Mutating a nanobody against a Methylocystis plasmid stabilization protein

The target was a plasmid stabilization protein from Methylocystis, or possibly one domain of it. The site was a mostly helical surface where leucines and alanines lay among charged and polar side chains.

Target sequence: MIVRYARRAERDLAFILSYLAARSPAGARQVAAHLQASIEFIAENPGGGMATRNPRLFVKVVPKYPYKIFYRLHEQVVEIVHIRHSSRRPWLK

Starting nanobody, numbered sequentially along its 115 residues: QVQLQESGGGLVQPGGSLRLSCAASGSTVSKYVMGWYRQPPGKQREWVATIFLSGFTVYADSVKGRFAISRDNAKNTVYLQMNDLKPEDTAVYYCNAFRVNRDSWGQGTQVTVSS

All structures were computed, and each outcome reflected how a prediction model rated the mutant's interface, with nothing measured.

In the starting model, the nanobody's CDR2 residues F52, F56 and V58 covered a patch around target L13, A14 and L17. Its V33 and L53 touched target Q36, while F98 and V100 in CDR3 lay over target A33. Binder D103 formed a salt bridge with target R29. Each mutant was built on the best design so far, called the template, and compared with it.

R102->S, in CDR3, was predicted to be tolerated, with binding about the same. Neither side chain held a steady contact with the target, so the charge here seemed to contribute little. Binder V100 lost its touch on target H34 at no evident cost. The template kept R102.

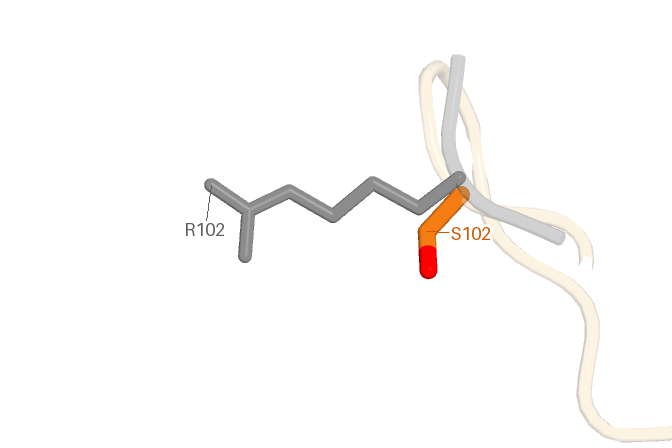
R102->S, with no target residue near enough to draw; close-ups show the old side chain in gray, the new one in orange and target residues in blue. Only one of the repeated predictions is pictured each time, with dashes for its possible hydrogen bonds; a bond that most other predictions lack is treated as absent in the text.

L53->I + V100->T was predicted to diminish binding. In the template, L53 rested on target Q36 and V100 on target A33 and H34, but the mutant could not be placed reliably. Threonine swaps one of valine's methyl groups for a hydroxyl, and isoleucine branches closer to the backbone than leucine. Either could have upset the fit.

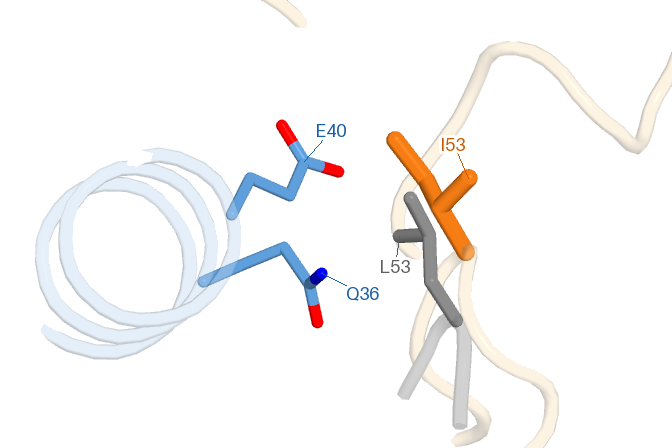
L53->I beside target Q36 and E40.

With F56->H + D103->W, the modelled interface deteriorated, and the binder's position became uncertain. F56 had lain against target E10 and L13, where histidine would offer a smaller, more polar ring. Tryptophan could not reproduce the salt bridge from D103 to target R29. Both mutations were plausible causes.

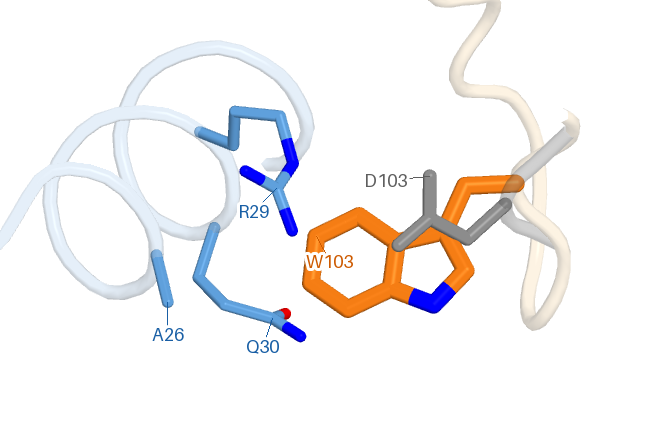
D103->W, laid onto the template's pose, near target A26, R29 and Q30.

The V100->F mutant was predicted to bind worse. Valine had sat against target A33 and H34, whereas phenylalanine gave no dependable arrangement of the complex. Alanine lets a partner come close to the helix backbone, so there may have been too little room for a ring.

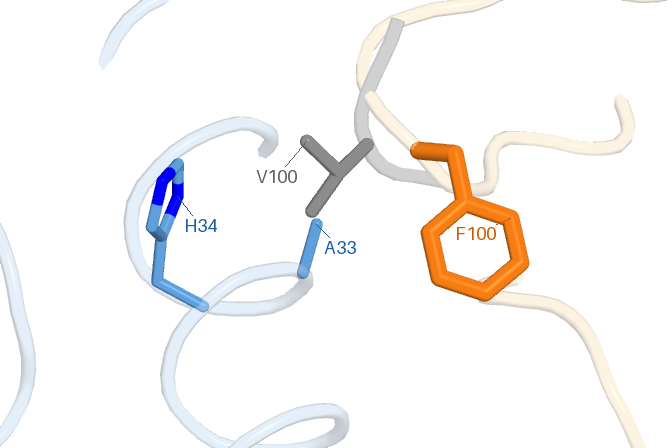
V100->F next to target A33 and H34.

V100->Y was predicted to be damaging. It too replaced valine's packing on target A33 and H34 with an uncertain placement, and the added hydroxyl brought no rescue. Together, the two aromatic mutants suggested that this position suited a compact side chain.

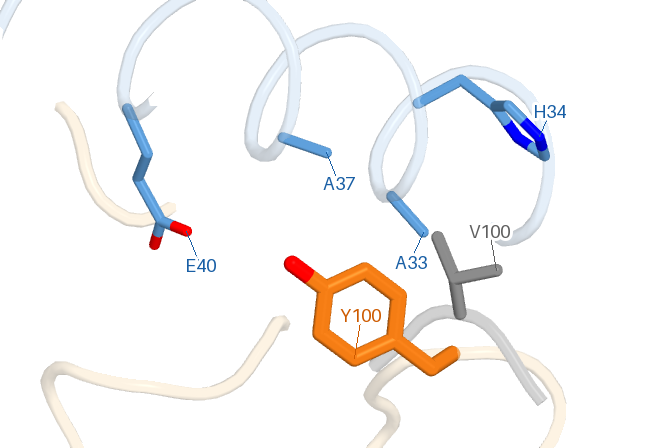
V100->Y with target A33, H34, A37 and E40.

The modelled interface improved with V33->I + F52->Y, which became the template. In CDR1, valine had touched target Q36, while the longer isoleucine reached target A32 and A33, a natural match for a nonpolar side chain. Y52 kept phenylalanine's contacts with target L17 and A32 but left Q36. Better coverage of the alanines may have helped, although neither mutation was tested alone.

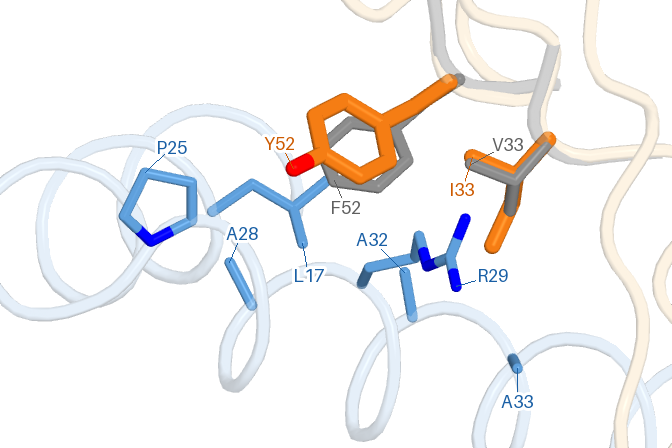
V33->I + F52->Y, with the old binder laid onto the new pose, among target L17, P25, A28, R29, A32 and A33.

L53->Y + N96->Y was predicted to weaken binding. L53 had packed against target Q36, and N96 in CDR3 had hydrogen-bonded to target R29. With tyrosine at both positions, the model found no trustworthy binding mode. The rings may have crowded the interface or displaced that hydrogen bond.

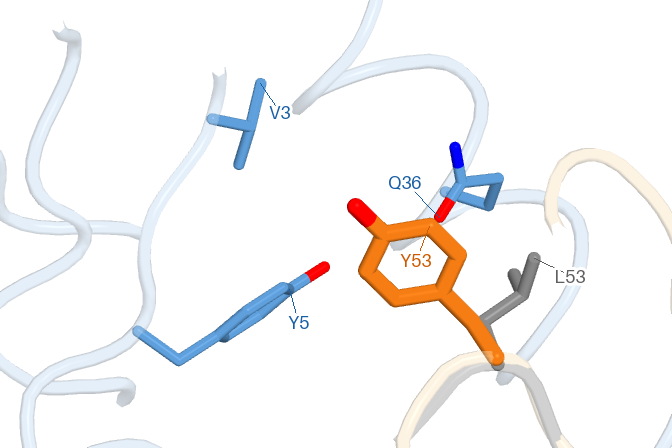
L53->Y, laid onto the template's pose, near target V3, Y5 and Q36.

Y52->F + F98->I was predicted to boost binding greatly and was carried forward. The restored F52 touched target L13 as well as L17 and A32. I98 retained phenylalanine's packing on target R29 and A33 but gave up Q30.

The whole binder also shifted. Its I33 exchanged target A33 for Q36, and framework W47 moved from target P25 to L17. Framework Y37 now packed against target R29 instead of hydrogen-bonding to it. A smaller residue at 98 and a ring without a hydroxyl at 52 may have let the binder settle onto the target's leucines, but their separate shares were unknown.

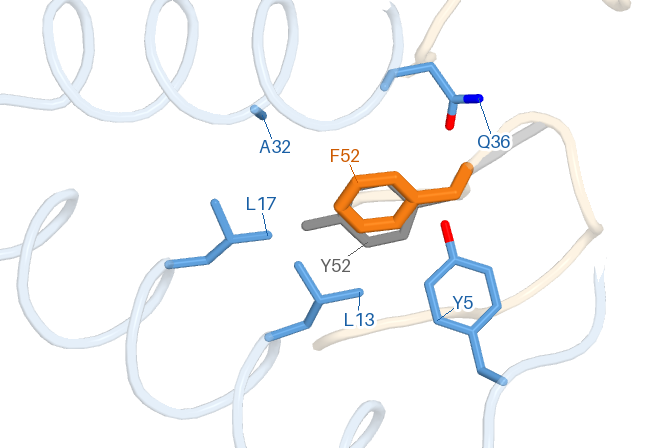
Y52->F, with the old binder laid onto the new pose, among target Y5, L13, L17, A32 and Q36.

N96->R was predicted to be severely damaging. Asparagine only grazed target R29 in this template, yet with arginine the complex could not be modelled convincingly. A long, positive side chain beside the target's own arginine probably brought both crowding and repulsion.

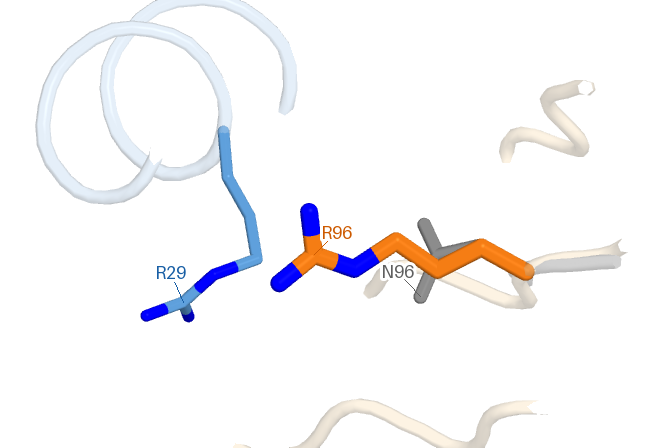
N96->R beside target R29.

For L53->Y + D103->W, the modelled interface deteriorated sharply, leaving no reliable placement. L53 had by now been touching target Q36 and E40, and D103 still paired with target R29. The mutant added bulk at both positions and removed the negative charge. Each mutation had appeared in an earlier unfavorable pair, but neither was isolated.

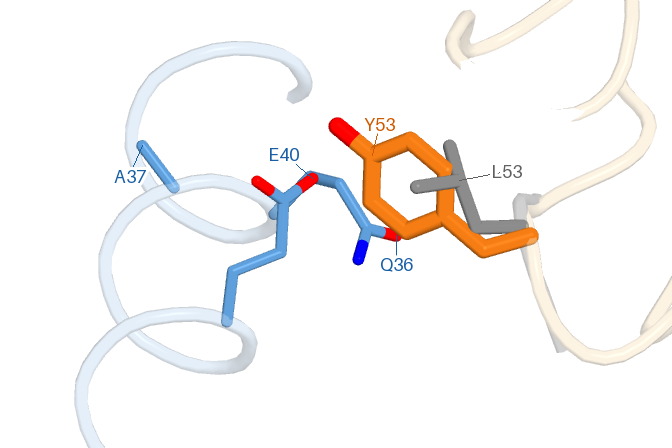
L53->Y, laid onto the template's pose, near target Q36, A37 and E40.

F52->I + I98->F was predicted to bind far worse. I52 reached target L13 and L17 but no longer A32, while F98 added target Q30 to its contacts with R29 and A33. Binder W47 left target L17 and S18 for P25, binder V58 lost target A14, and binder I33 regained target A33. This partly reversed the earlier shift, suggesting that a ring at 52 and a smaller residue at 98 suited the site better than the opposite arrangement.

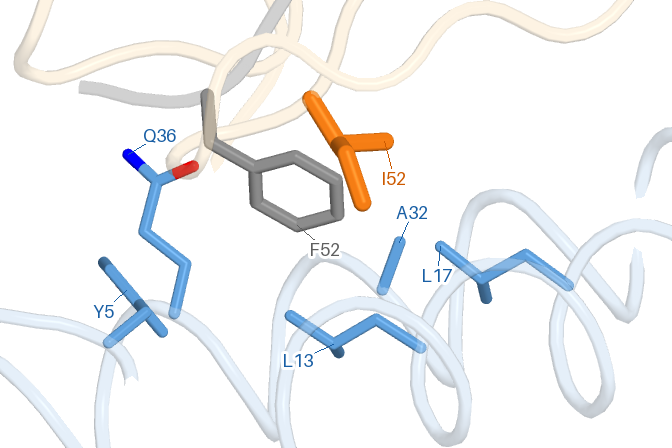
F52->I among target Y5, L13, L17, A32 and Q36.

V58->I + D103->G was predicted to diminish binding. I58 stayed on target L17 but traded A14 for L13, and glycine lost the salt bridge to target R29 with nothing lasting in its place. Binder F52 slid from target L17 to Q36, and binder W47 from target A21 to A14. The missing charge or the rearranged packing could each have been responsible.

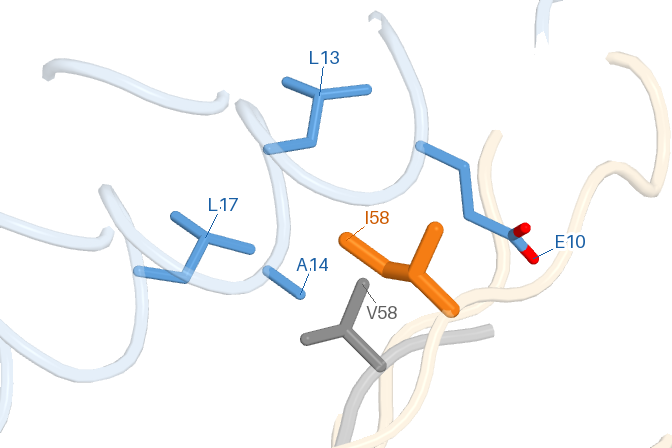
V58->I with target E10, L13, A14 and L17.

The modelled interface deteriorated greatly with F56->Y + V58->A. Y56 preserved phenylalanine's contacts with target E10 and L13 and also reached target Y5. Alanine, however, fell short of target A14 and L17, which valine had covered. A gap over this nonpolar patch was a likely cost, though the new hydroxyl could also have been unfavorable.

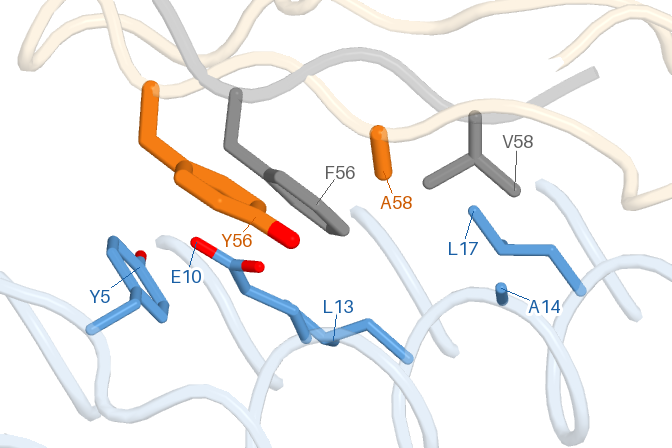
F56->Y + V58->A near target Y5, E10, L13, A14 and L17.

The N96->Q mutant was predicted to bind worse. Like asparagine, glutamine only brushed target R29, so the local contacts did not explain the result. Elsewhere, binder Y37 lost target R29, binder F52 moved from target L17 to Q36, and binder W47 from target A21 to A14. The backbone of binder L53 gained a hydrogen bond to target Q36. Every residue tried at 96 was larger than asparagine, hinting that even one extra methylene could disturb the neighboring packing.

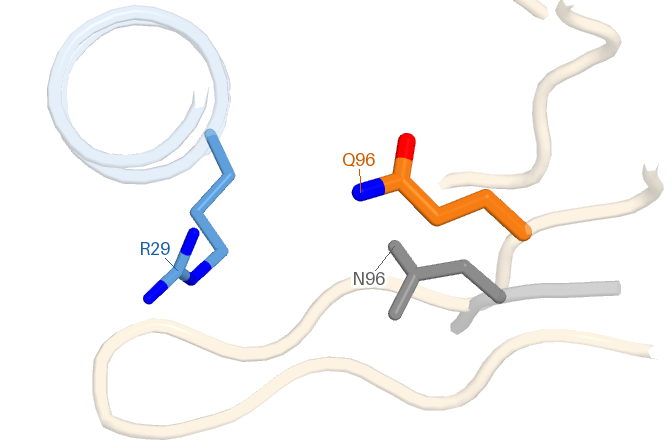
N96->Q beside target R29.

I33->N was predicted to reduce binding drastically. Isoleucine had rested on target A32 and Q36, while the asparagine mutant had no well-defined position on the target. An amide needs hydrogen-bond partners, which an alanine side chain cannot supply, so this position appeared to need hydrocarbon, as both valine and isoleucine provided.

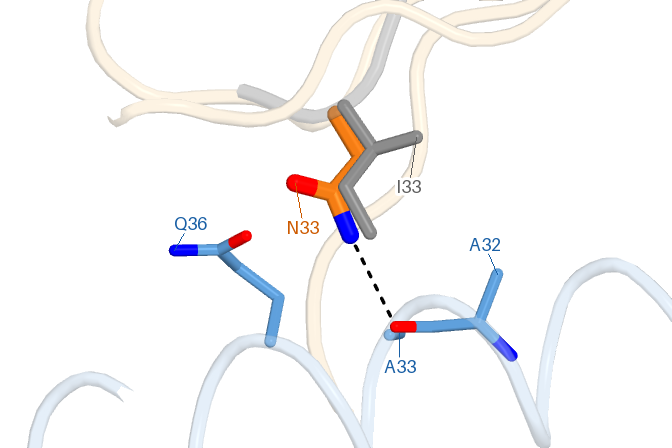
I33->N near target A32, A33 and Q36.

L53->P was predicted to be advantageous and became the template. Proline kept leucine's contact with target Q36 but no longer reached E40, so the gain was not explained by added packing at this position. Its ring may have steadied CDR2 or removed unhelpful bulk. Either idea was compatible with the poorer showing of the pairs containing isoleucine or tyrosine here.

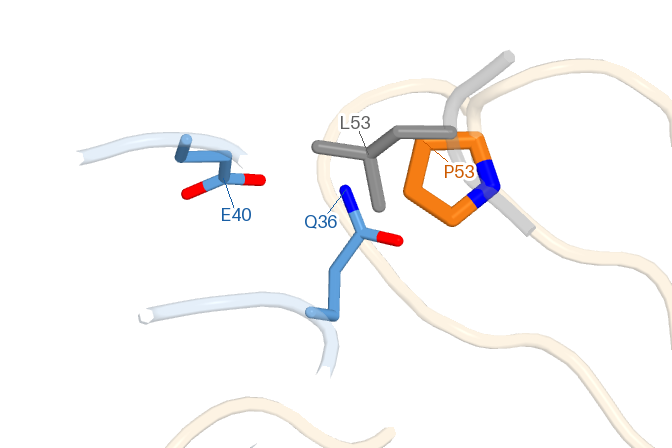
L53->P beside target Q36 and E40.

That mutant was the best design overall. It carried V33->I + L53->P + F98->I relative to the start, with position 52 back at phenylalanine. It was predicted to bind far better than the starting nanobody, and its interface was modelled with confidence.

Final sequence: QVQLQESGGGLVQPGGSLRLSCAASGSTVSKYIMGWYRQPPGKQREWVATIFPSGFTVYADSVKGRFAISRDNAKNTVYLQMNDLKPEDTAVYYCNAIRVNRDSWGQGTQVTVSS

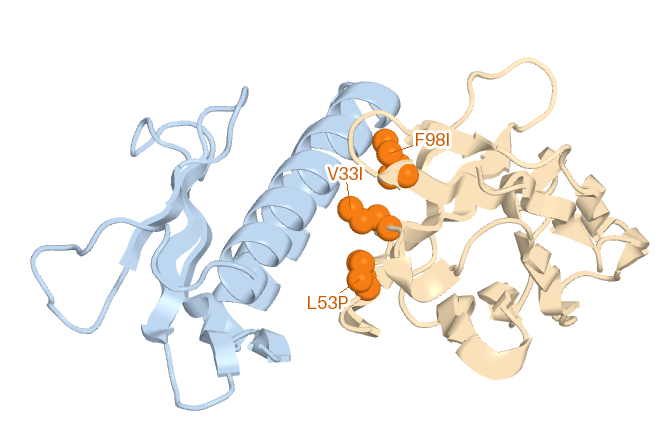
The final complex, with the target in pale blue, the binder in pale orange and the side chains that differ from the start as orange spheres.

For this target, the predictions favored nonpolar coverage of L13, A14, L17 and A32, supplied by the binder's aromatic W47, F52 and F56 together with V58. Along the target's stretch from R29 to Q36, they favored modest aliphatic side chains: isoleucine at binder positions 33 and 98, valine at 100 and proline at 53. Target R29 was best met by the negative D103, with binder Y37 and W105 packed against it and a small N96 nearby. In the final model, binder R99 also formed a salt bridge with target E40, though that pairing was never tested.

The clearest things to avoid, according to the predictions, were a polar amide at binder position 33, aromatic rings at 100, and longer or positive side chains at 96. Paired mutations also argued, less directly, against removing the acid at 103, shrinking 58, losing the ring at 52 or placing tyrosine at 53.